# A nanobody against the ribosomal processing protease Prp

The target is the ribosomal processing cysteine protease Prp from Bacillales.

Target sequence: MVTVTVKRNERNGIEEITISGHAHAGKHGSDIVCAAVSAVSLGTINSADLLLGSNPNVQFAEREGGYIHWKVGDCPDPLISEKQQLLAESLVISLFMIAETNGKYVSIQDPKWQGGV

Starting nanobody sequence, numbered sequentially rather than by an antibody scheme: QVQLVESGGGLVQAGGSLRLSCAASRYPPFLQHRAWFRRAPGKEREFVAAINLIDDKPYYADSVKGRFTISRDHAKNTVSLQMNSLRPEDTAVYYCAISLLLRPSTPAENYQSWGQGTRVTVSA

Predicted starting complex, target first:
């Protein structure tokens, strides 16, 4: 199972997104659920890096089939910070979409989720 | 899970050459860069060279430019480091690493998977 954990601050801004585990939704090397999660996660992280000029704070642990830990930046420029939040929220929504159709393989833990407002 | 295996390390005299190779056990999706780092005793890992796996564009640390060449074998999915004109200060454990980031990166923190390393010793 892939587990997505979203940590939010007191203002519901996203501080961290952690993606761990393995979906086992296909044969080895063709896990389509892991590929989908990786595509939206790495696409979003790379978009934040390339479009906003912020160095991504991302880690990848090799153990247990994969692990992405993204610390969403807190840039002093409020325009950049707002765009970082938009990208992070877009990722969470994409992950909810994958989990909606693959709930056997993906679990999302976002206790402060307020429906994308 | 990617496993990276380095080979080709050994003992060589200054001015000599070695060729390192890095093989992957499988291909993670969206792999962007393959790199070589090195760590001398008592020092932190330092960037040596990287190759972009989309367009084969190489990138080098200034300390190795003109002496080292990174290359890729598309058929075998291996990455090699040809090290020429070796110096005693090139003595280190050499690590293969992969990055999922589009922007080329020199900090080790931006590499997500690592090999166990191969030792290179350059004697005076």
């Amino acid at each position: 199972m892939v587990t997505v954990t979203v940590k939010r601050n007191e203002r519901n801004g996203i501080e961290e997104i952690t993606i761990s585990g393995h979906a086992h939704a296909g044969k080895h090397g063709s896990d389509i659920v892991c590929a989908a999660v990786s595509a939206v996660s790495l696409g979003t992280i790379n978009s934040a890096d390339l479009l906003l000029g912020s160095n991504p704070n991302v880690q990848f642990a090799e153990r247990e089939g994969g692990y992405i830990h993204w610390k969403v930046g807190d840039c002093p420029d409020p325009l950049i910070s707002e765009k970082q939040q938009l990208l992070a929220e877009s990722l969470v929504i994409s992950l909810f979409m994958i989990a909606e159709t693959n709930g056997k393989y993906v679990s999302i833990q976002d206790p402060k989720w307020q429906g994308g407002v | 899970q990617v496993q990276l295996v380095e080979s080709g390390g050994g003992l060589v005299q200054a001015g000599g050459s070695l060729r390192l190779s890095c093989a992957a056990s499988r291909y993670p999706p969206f792999l962007q860069h393959r790199a070589w780092f090195r760590r001398a005793p008592g020092k932190e890992r330092e960037f040596v060279a990287a190759i972009n796996l989309i367009d084969d564009k190489p990138y080098y640390a200034d300390s190795v430019k003109g002496r080292f060449t990174i290359s890729r074998d598309h058929a075998k999915n291996t990455v090699s480091l040809q090290m020429n004109s070796l110096r005693p200060e090139d003595t280190a454990v050499y690590y293969c690493a992969i990055s999922l980031l589009l922007r080329p990166s020199t900090p080790a923190e931006n590499y997500q998977s690592w090999g166990q390393g191969t030792r290179v010793t350059v004697s005076a």

All structures and changes in binding described here are computed predictions, not measurements.

## CDR3 along the target's helix and loop

Could you tell me whether L100Y improves the binder's affinity? L100, in CDR3, rests against target L42 and makes a backbone hydrogen bond to target N46.

Prediction: Yes, modelled affinity improves, and this design becomes the current lead. Y100 keeps the leucine's contacts and also reaches target F60. Its ring probably fills more of the nonpolar space between the helix carrying L42 and the strand carrying F60.

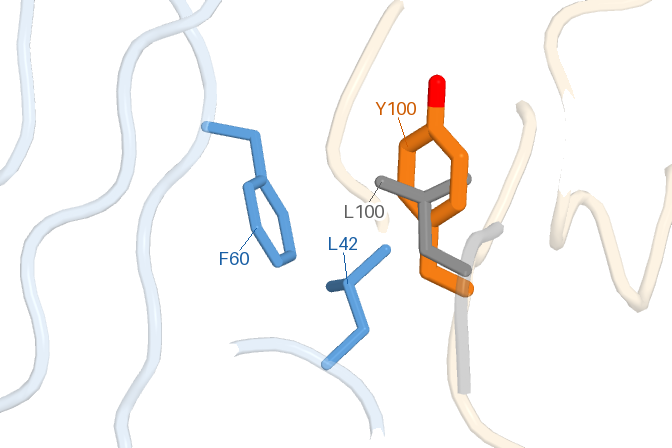
L100Y is shown with target L42 and F60, with the old side chain in gray, the new one in orange and target residues in blue. These views use one predicted model apiece and draw its polar contacts as dashes; only those that persist from model to model count as bonds in the text.

Does the nanobody bind better with L102K? In the current lead, CDR3 residue L102 lies against N46 and L50 on the target helix, with a backbone hydrogen bond to N46.

Prediction: No, it is expected to bind far worse, so L102 stays. The design has no reliable placement on the target, which leaves its contacts unknown. Plausibly, a charged lysine is a poor cover for the nonpolar target L50.

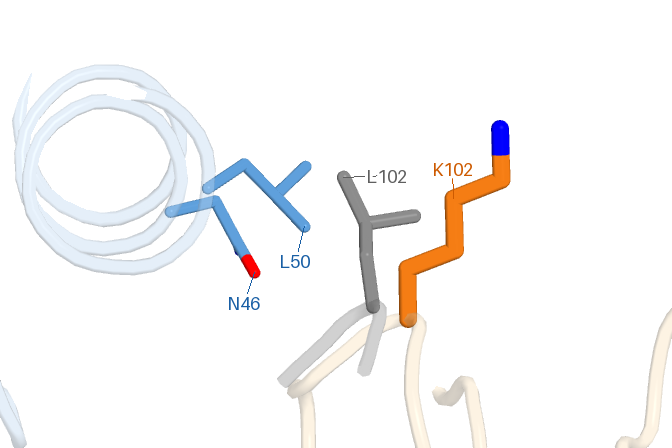
L102K is laid onto the earlier design's pose, beside target N46 and L50.

What would L101T do to complex formation? The binder's L101, also in CDR3, touches P56 in a target loop.

Prediction: Complex formation is predicted to be strongly disfavoured, and the current lead stands. No dependable bound arrangement emerges here either. Threonine is shorter and more polar than leucine, so it may fail to fill the space beside the target proline.

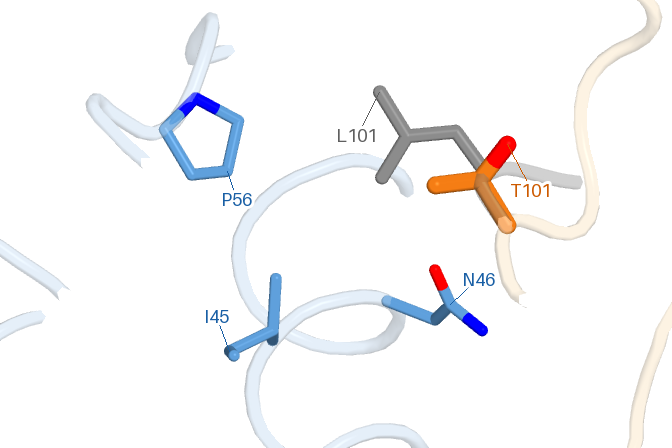
L101T is shown with target I45, N46 and P56.

## CDR1 and CDR3 around target L42

How does F30L alter the interaction? F30, in the binder's CDR1, lies across S38, A39 and L42 of the target helix.

Prediction: The modelled interaction is diminished, so F30 is kept. L30 contacts only target A39. Leucine is still hydrophobic, but it apparently lacks the breadth that lets a phenyl ring span neighbouring turns of a helix.

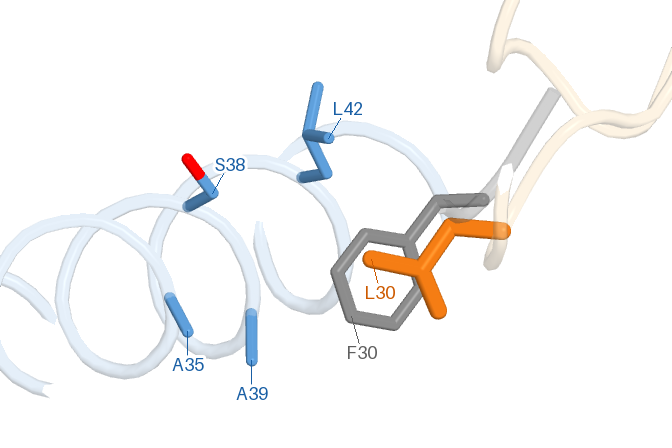
F30L is shown with target A35, S38, A39 and L42.

Should I worry that Y100R might wreck binding? The binder's Y100 sits against target L42 and F60, and its backbone bonds to target N46.

Prediction: Yes, binding is predicted to worsen greatly, and Y100 remains. R100 keeps the L42 contact and the backbone bond but loses F60, while binder R103 settles against target D49. Leucine also missed F60 at this position, so the size of the drop may reflect an added cost of putting a charge among nonpolar groups.

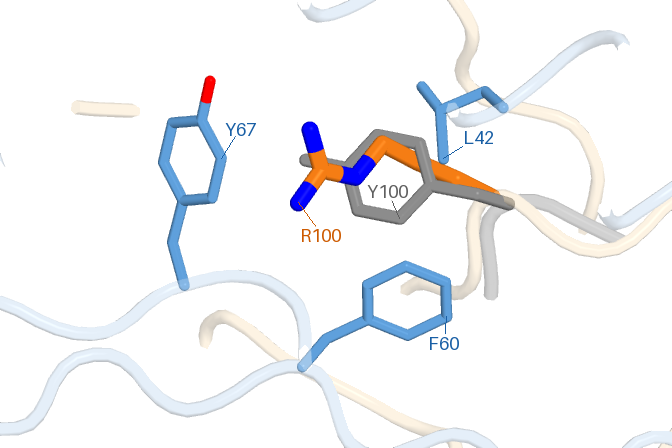
Y100R is shown with target L42, F60 and Y67.

Is it true that F30E would leave binding unaffected? This mutation puts glutamate in place of the CDR1 ring that covers target S38, A39 and L42.

Prediction: No, computed binding drops steeply, and the current lead is unchanged. E30 makes no lasting contact with the target, although binder R103 again draws close to target D49. The loss is larger than with leucine, probably because a carboxylate prefers water to this largely nonpolar helix face.

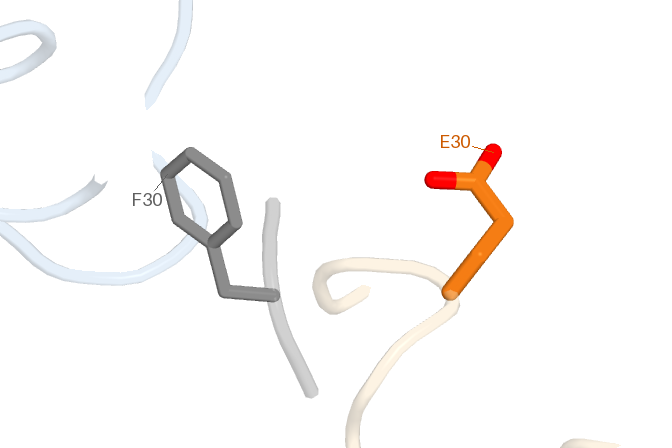
F30E is shown with the old binder laid onto the new pose and no target residue near enough to draw.

## CDR3 from target L50 to F60

Would you tell me whether L102I raises affinity? The binder's L102 touches target N46 and L50 and hydrogen-bonds to N46 through its backbone.

Prediction: Yes, predicted affinity rises, and the current lead is now L100Y+L102I. I102 has the same partners and the same backbone bond, so the contacts do not explain the gain. Isoleucine branches closer to the backbone, which might steady the loop or fit the helix more snugly.

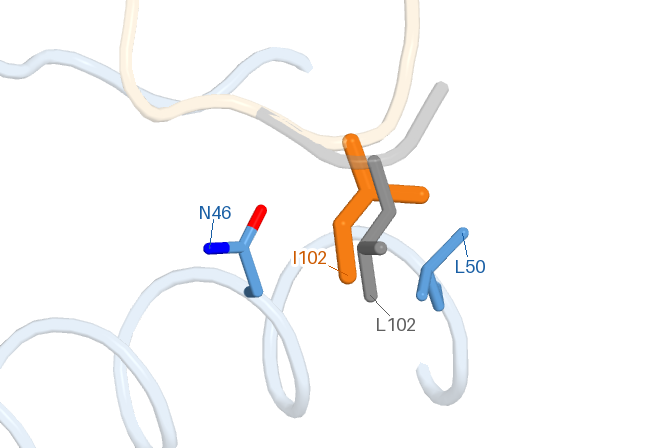
L102I is shown with target N46 and L50.

Is binding any better with Q112A? Q112, late in the binder's CDR3, leans on target F60.

Prediction: Yes, it is modelled to be better, making L100Y+L102I+Q112A the current lead. A112 still touches F60. A methyl group seems sufficient there, and it may avoid the cost of confining a flexible, polar side chain beside the aromatic ring.

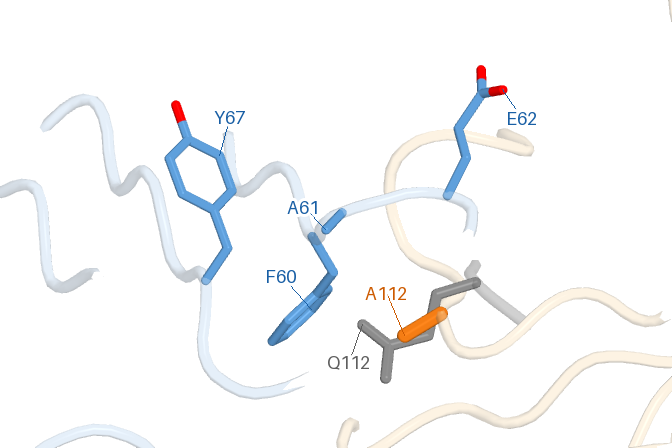
Q112A is shown with target F60, A61, E62 and Y67.

What is the outlook for complex formation with L101N? In the current lead, L101 nestles against target P56 and V58.

Prediction: Complex formation is expected to be heavily disfavoured, so L101 is retained. N101 loses those partners and only grazes target N46 and F60. Asparagine is close to leucine in size, so this result and the threonine one together suggest that the site needs nonpolar character.

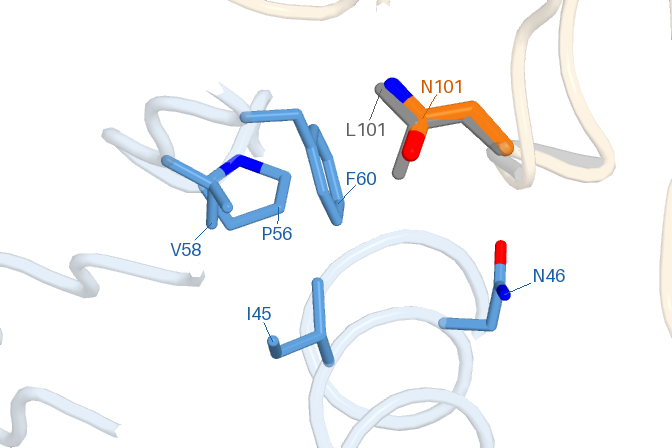
L101N is shown with target I45, N46, P56, V58 and F60.

In what way does A112N change the interaction? The binder's A112 presents its methyl group to target F60.

Prediction: The computed interaction is greatly diminished, and A112 stays. N112 still meets F60, but binder N110 loses its hydrogen bond to the backbone of target V58. Both asparagine and glutamine fare worse than alanine, which suggests that an amide fits poorly here, and the shorter one may also disturb the neighbouring loop.

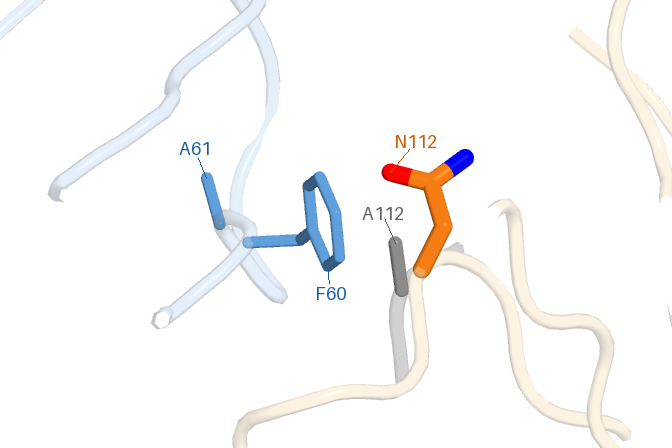
A112N is shown with target F60 and A61.

## CDR1 on either side of F30

Is there reason to fear that P28D spoils binding? P28 lies in the binder's CDR1 and has no persistent contact with the target.

Prediction: No, predicted binding is about the same, and the current lead keeps P28. D28 does not engage the target either. Elsewhere, binder R103 gains a hydrogen bond to the backbone of target D49, while binder N110 loses its bond to target V58. The new charge is probably tolerated because it stays off the interface.

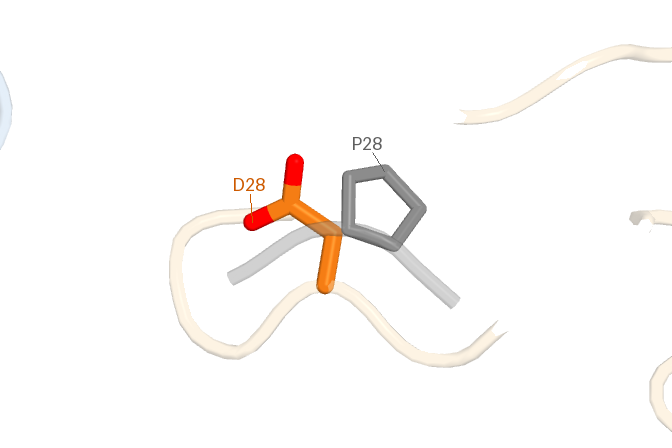
P28D is shown with no target residue close enough to draw.

Would L31A leave binding as it is? The binder's L31 follows F30 in CDR1 and makes no sustained target contact.

Prediction: Yes, modelled binding is essentially unaffected, and the mutation is not carried forward. A31 likewise finds no partner. The hydrogen bond from binder N110 to target V58 disappears here too, so its loss alone is unlikely to explain the large drop with A112N.

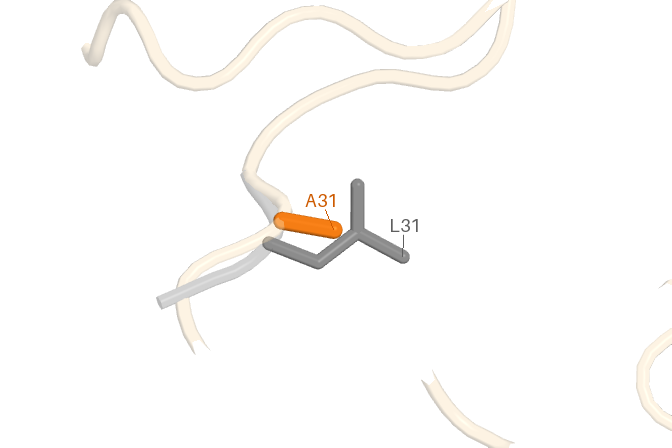
L31A is shown with no target residue within drawing range.

## CDR3 by the target strand and D49

May I ask whether A112W improves affinity? This mutation puts the largest side chain where the binder's A112 touches target F60.

Prediction: No, predicted affinity drops, and alanine is kept. W112 reaches target E62, G66 and I68 as well as F60, yet the wider contact brings no benefit. Binder R103 no longer fits as closely against target D49, hinting that making room for the indole compromises the fit elsewhere.

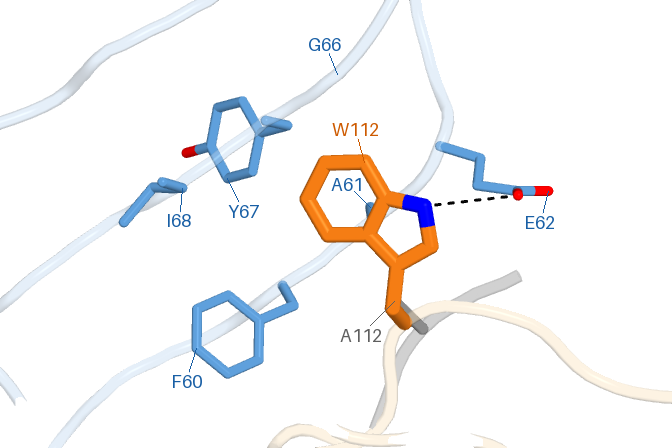
A112W is shown with target F60, A61, E62, G66, Y67 and I68.

Does the binder hold the target better with E109W? CDR3 residue E109 lies against target Q59 and shares a backbone-to-backbone hydrogen bond with target F60.

Prediction: No, computed binding is about the same, so the current lead stands. W109 still contacts Q59, but the backbone bond is gone, as is the close fit of binder R103 against target D49. The larger ring may offset these losses, though the contacts do not settle the matter.

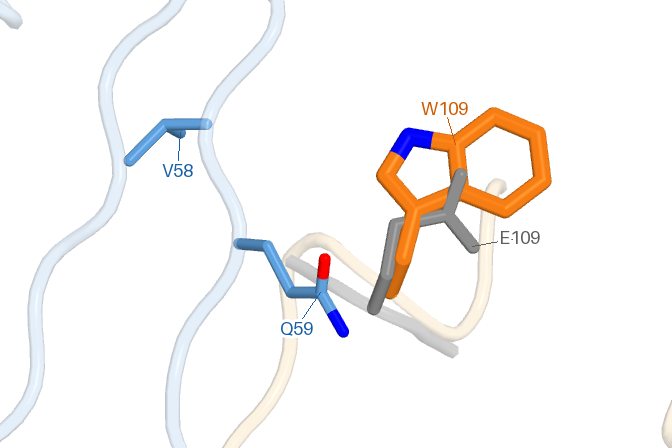
E109W is shown with target V58 and Q59.

How would complex formation respond to R103N? In the current lead, CDR3 residue R103 runs along D49 and L50 of the target helix and forms a salt bridge with D49.

Prediction: Complex formation is predicted to be much less favourable, and R103 remains. N103 hydrogen-bonds to D49, but the salt bridge and the L50 contact vanish. The nanobody shifts on the target, and its N110 lets go of target V58. A short, neutral amide apparently cannot replace arginine's combination of charge and reach.

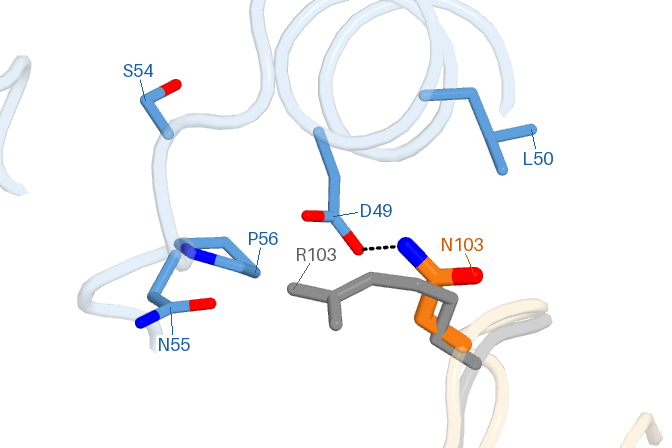
R103N is shown with target D49, L50, S54, N55 and P56.

## The target's E62 loop and the helix near S38

What effect does S113Y have on the interaction? S113, at the end of the binder's CDR3, only brushes target E62 in the current lead.

Prediction: The interaction is expected to weaken, so S113 stays. Y113 makes just a glancing contact with target G65. Such faint contacts explain little, but the ring may be awkward to accommodate beside this target loop.

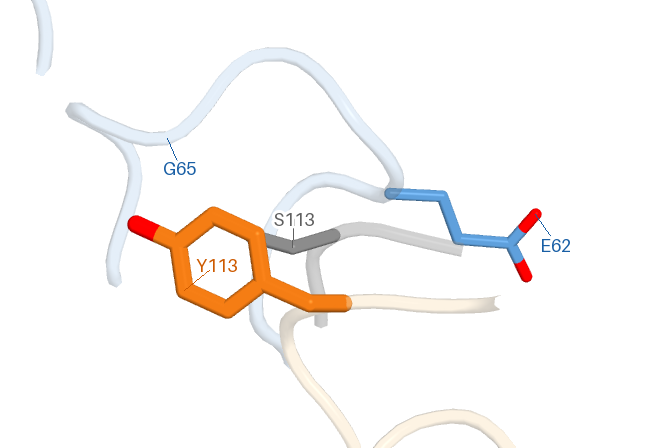
S113Y is shown with target E62 and G65.

Need I be concerned about binding with F30G? This mutation removes the CDR1 side chain that rests on target S38, A39 and L42.

Prediction: Yes, binding is predicted to worsen, and the current lead keeps F30. G30 has no stable contact with the target. The penalty is milder than with glutamate, suggesting that leaving this helix face bare costs less than bringing a negative charge toward it.

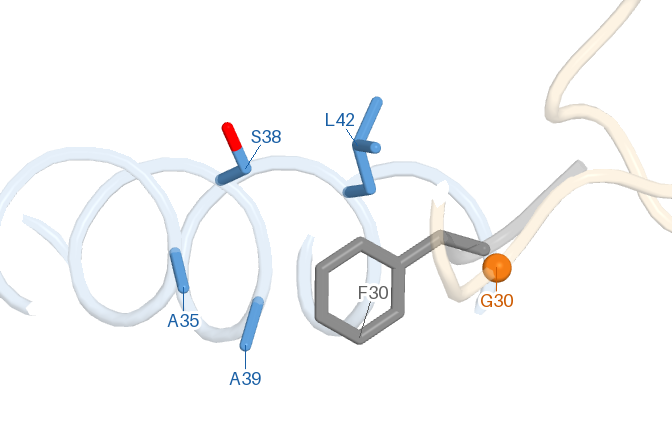
F30G is shown with target A35, S38, A39 and L42.

## The whole interface

The best design overall is L100Y+L102I+Q112A. It is predicted to bind far better than the starting nanobody, and its interface is modelled with confidence.

Final sequence: QVQLVESGGGLVQAGGSLRLSCAASRYPPFLQHRAWFRRAPGKEREFVAAINLIDDKPYYADSVKGRFTISRDHAKNTVSLQMNSLRPEDTAVYYCAISYLIRPSTPAENYASWGQGTRVTVSA

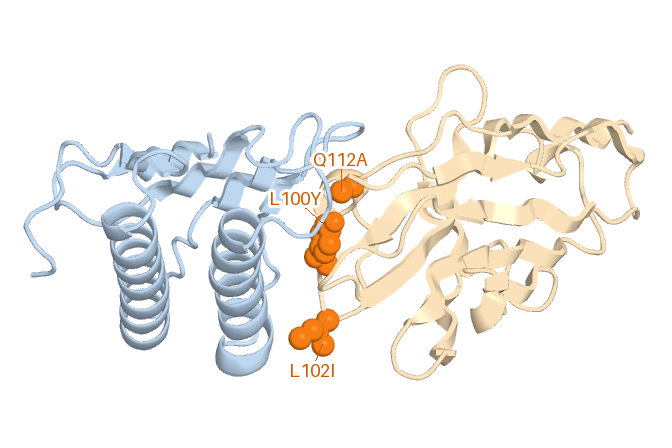
The whole final complex is shown with the target in pale blue, the binder in pale orange and the side chains that differ from the start as orange spheres.

What does this target want from a binder?

The predictions favour hydrophobic cover over the target helix from S38 to L50 and over the adjoining P56, V58 and F60. Aromatic rings do best at binder positions 30 and 100, with phenylalanine across target S38, A39 and L42, and tyrosine bridging target L42 and F60. Aliphatic side chains suit the next positions, with binder L101 against target P56 and V58, and binder I102 against target N46 and L50. At binder position 112, a small alanine beside target F60 is the best of the residues tried.

Polar contacts accompany this nonpolar surface. The models favour arginine at binder position 103, paired with target D49. The backbones of binder Y100 and I102 bond to target N46, while binder E109 and N110 bond to the target strand's backbone, although those strand bonds can be lost with little predicted effect.

The predictions argue against the charged residues tried at binder positions 30, 100 and 102, a smaller side chain at 30, polar residues at 101, a short neutral replacement for R103, amides or bulk at 112, and a large ring at 113. Binder positions 28, 31 and 109 each tolerate the one mutation tried, making them the likeliest places to vary without weakening predicted binding.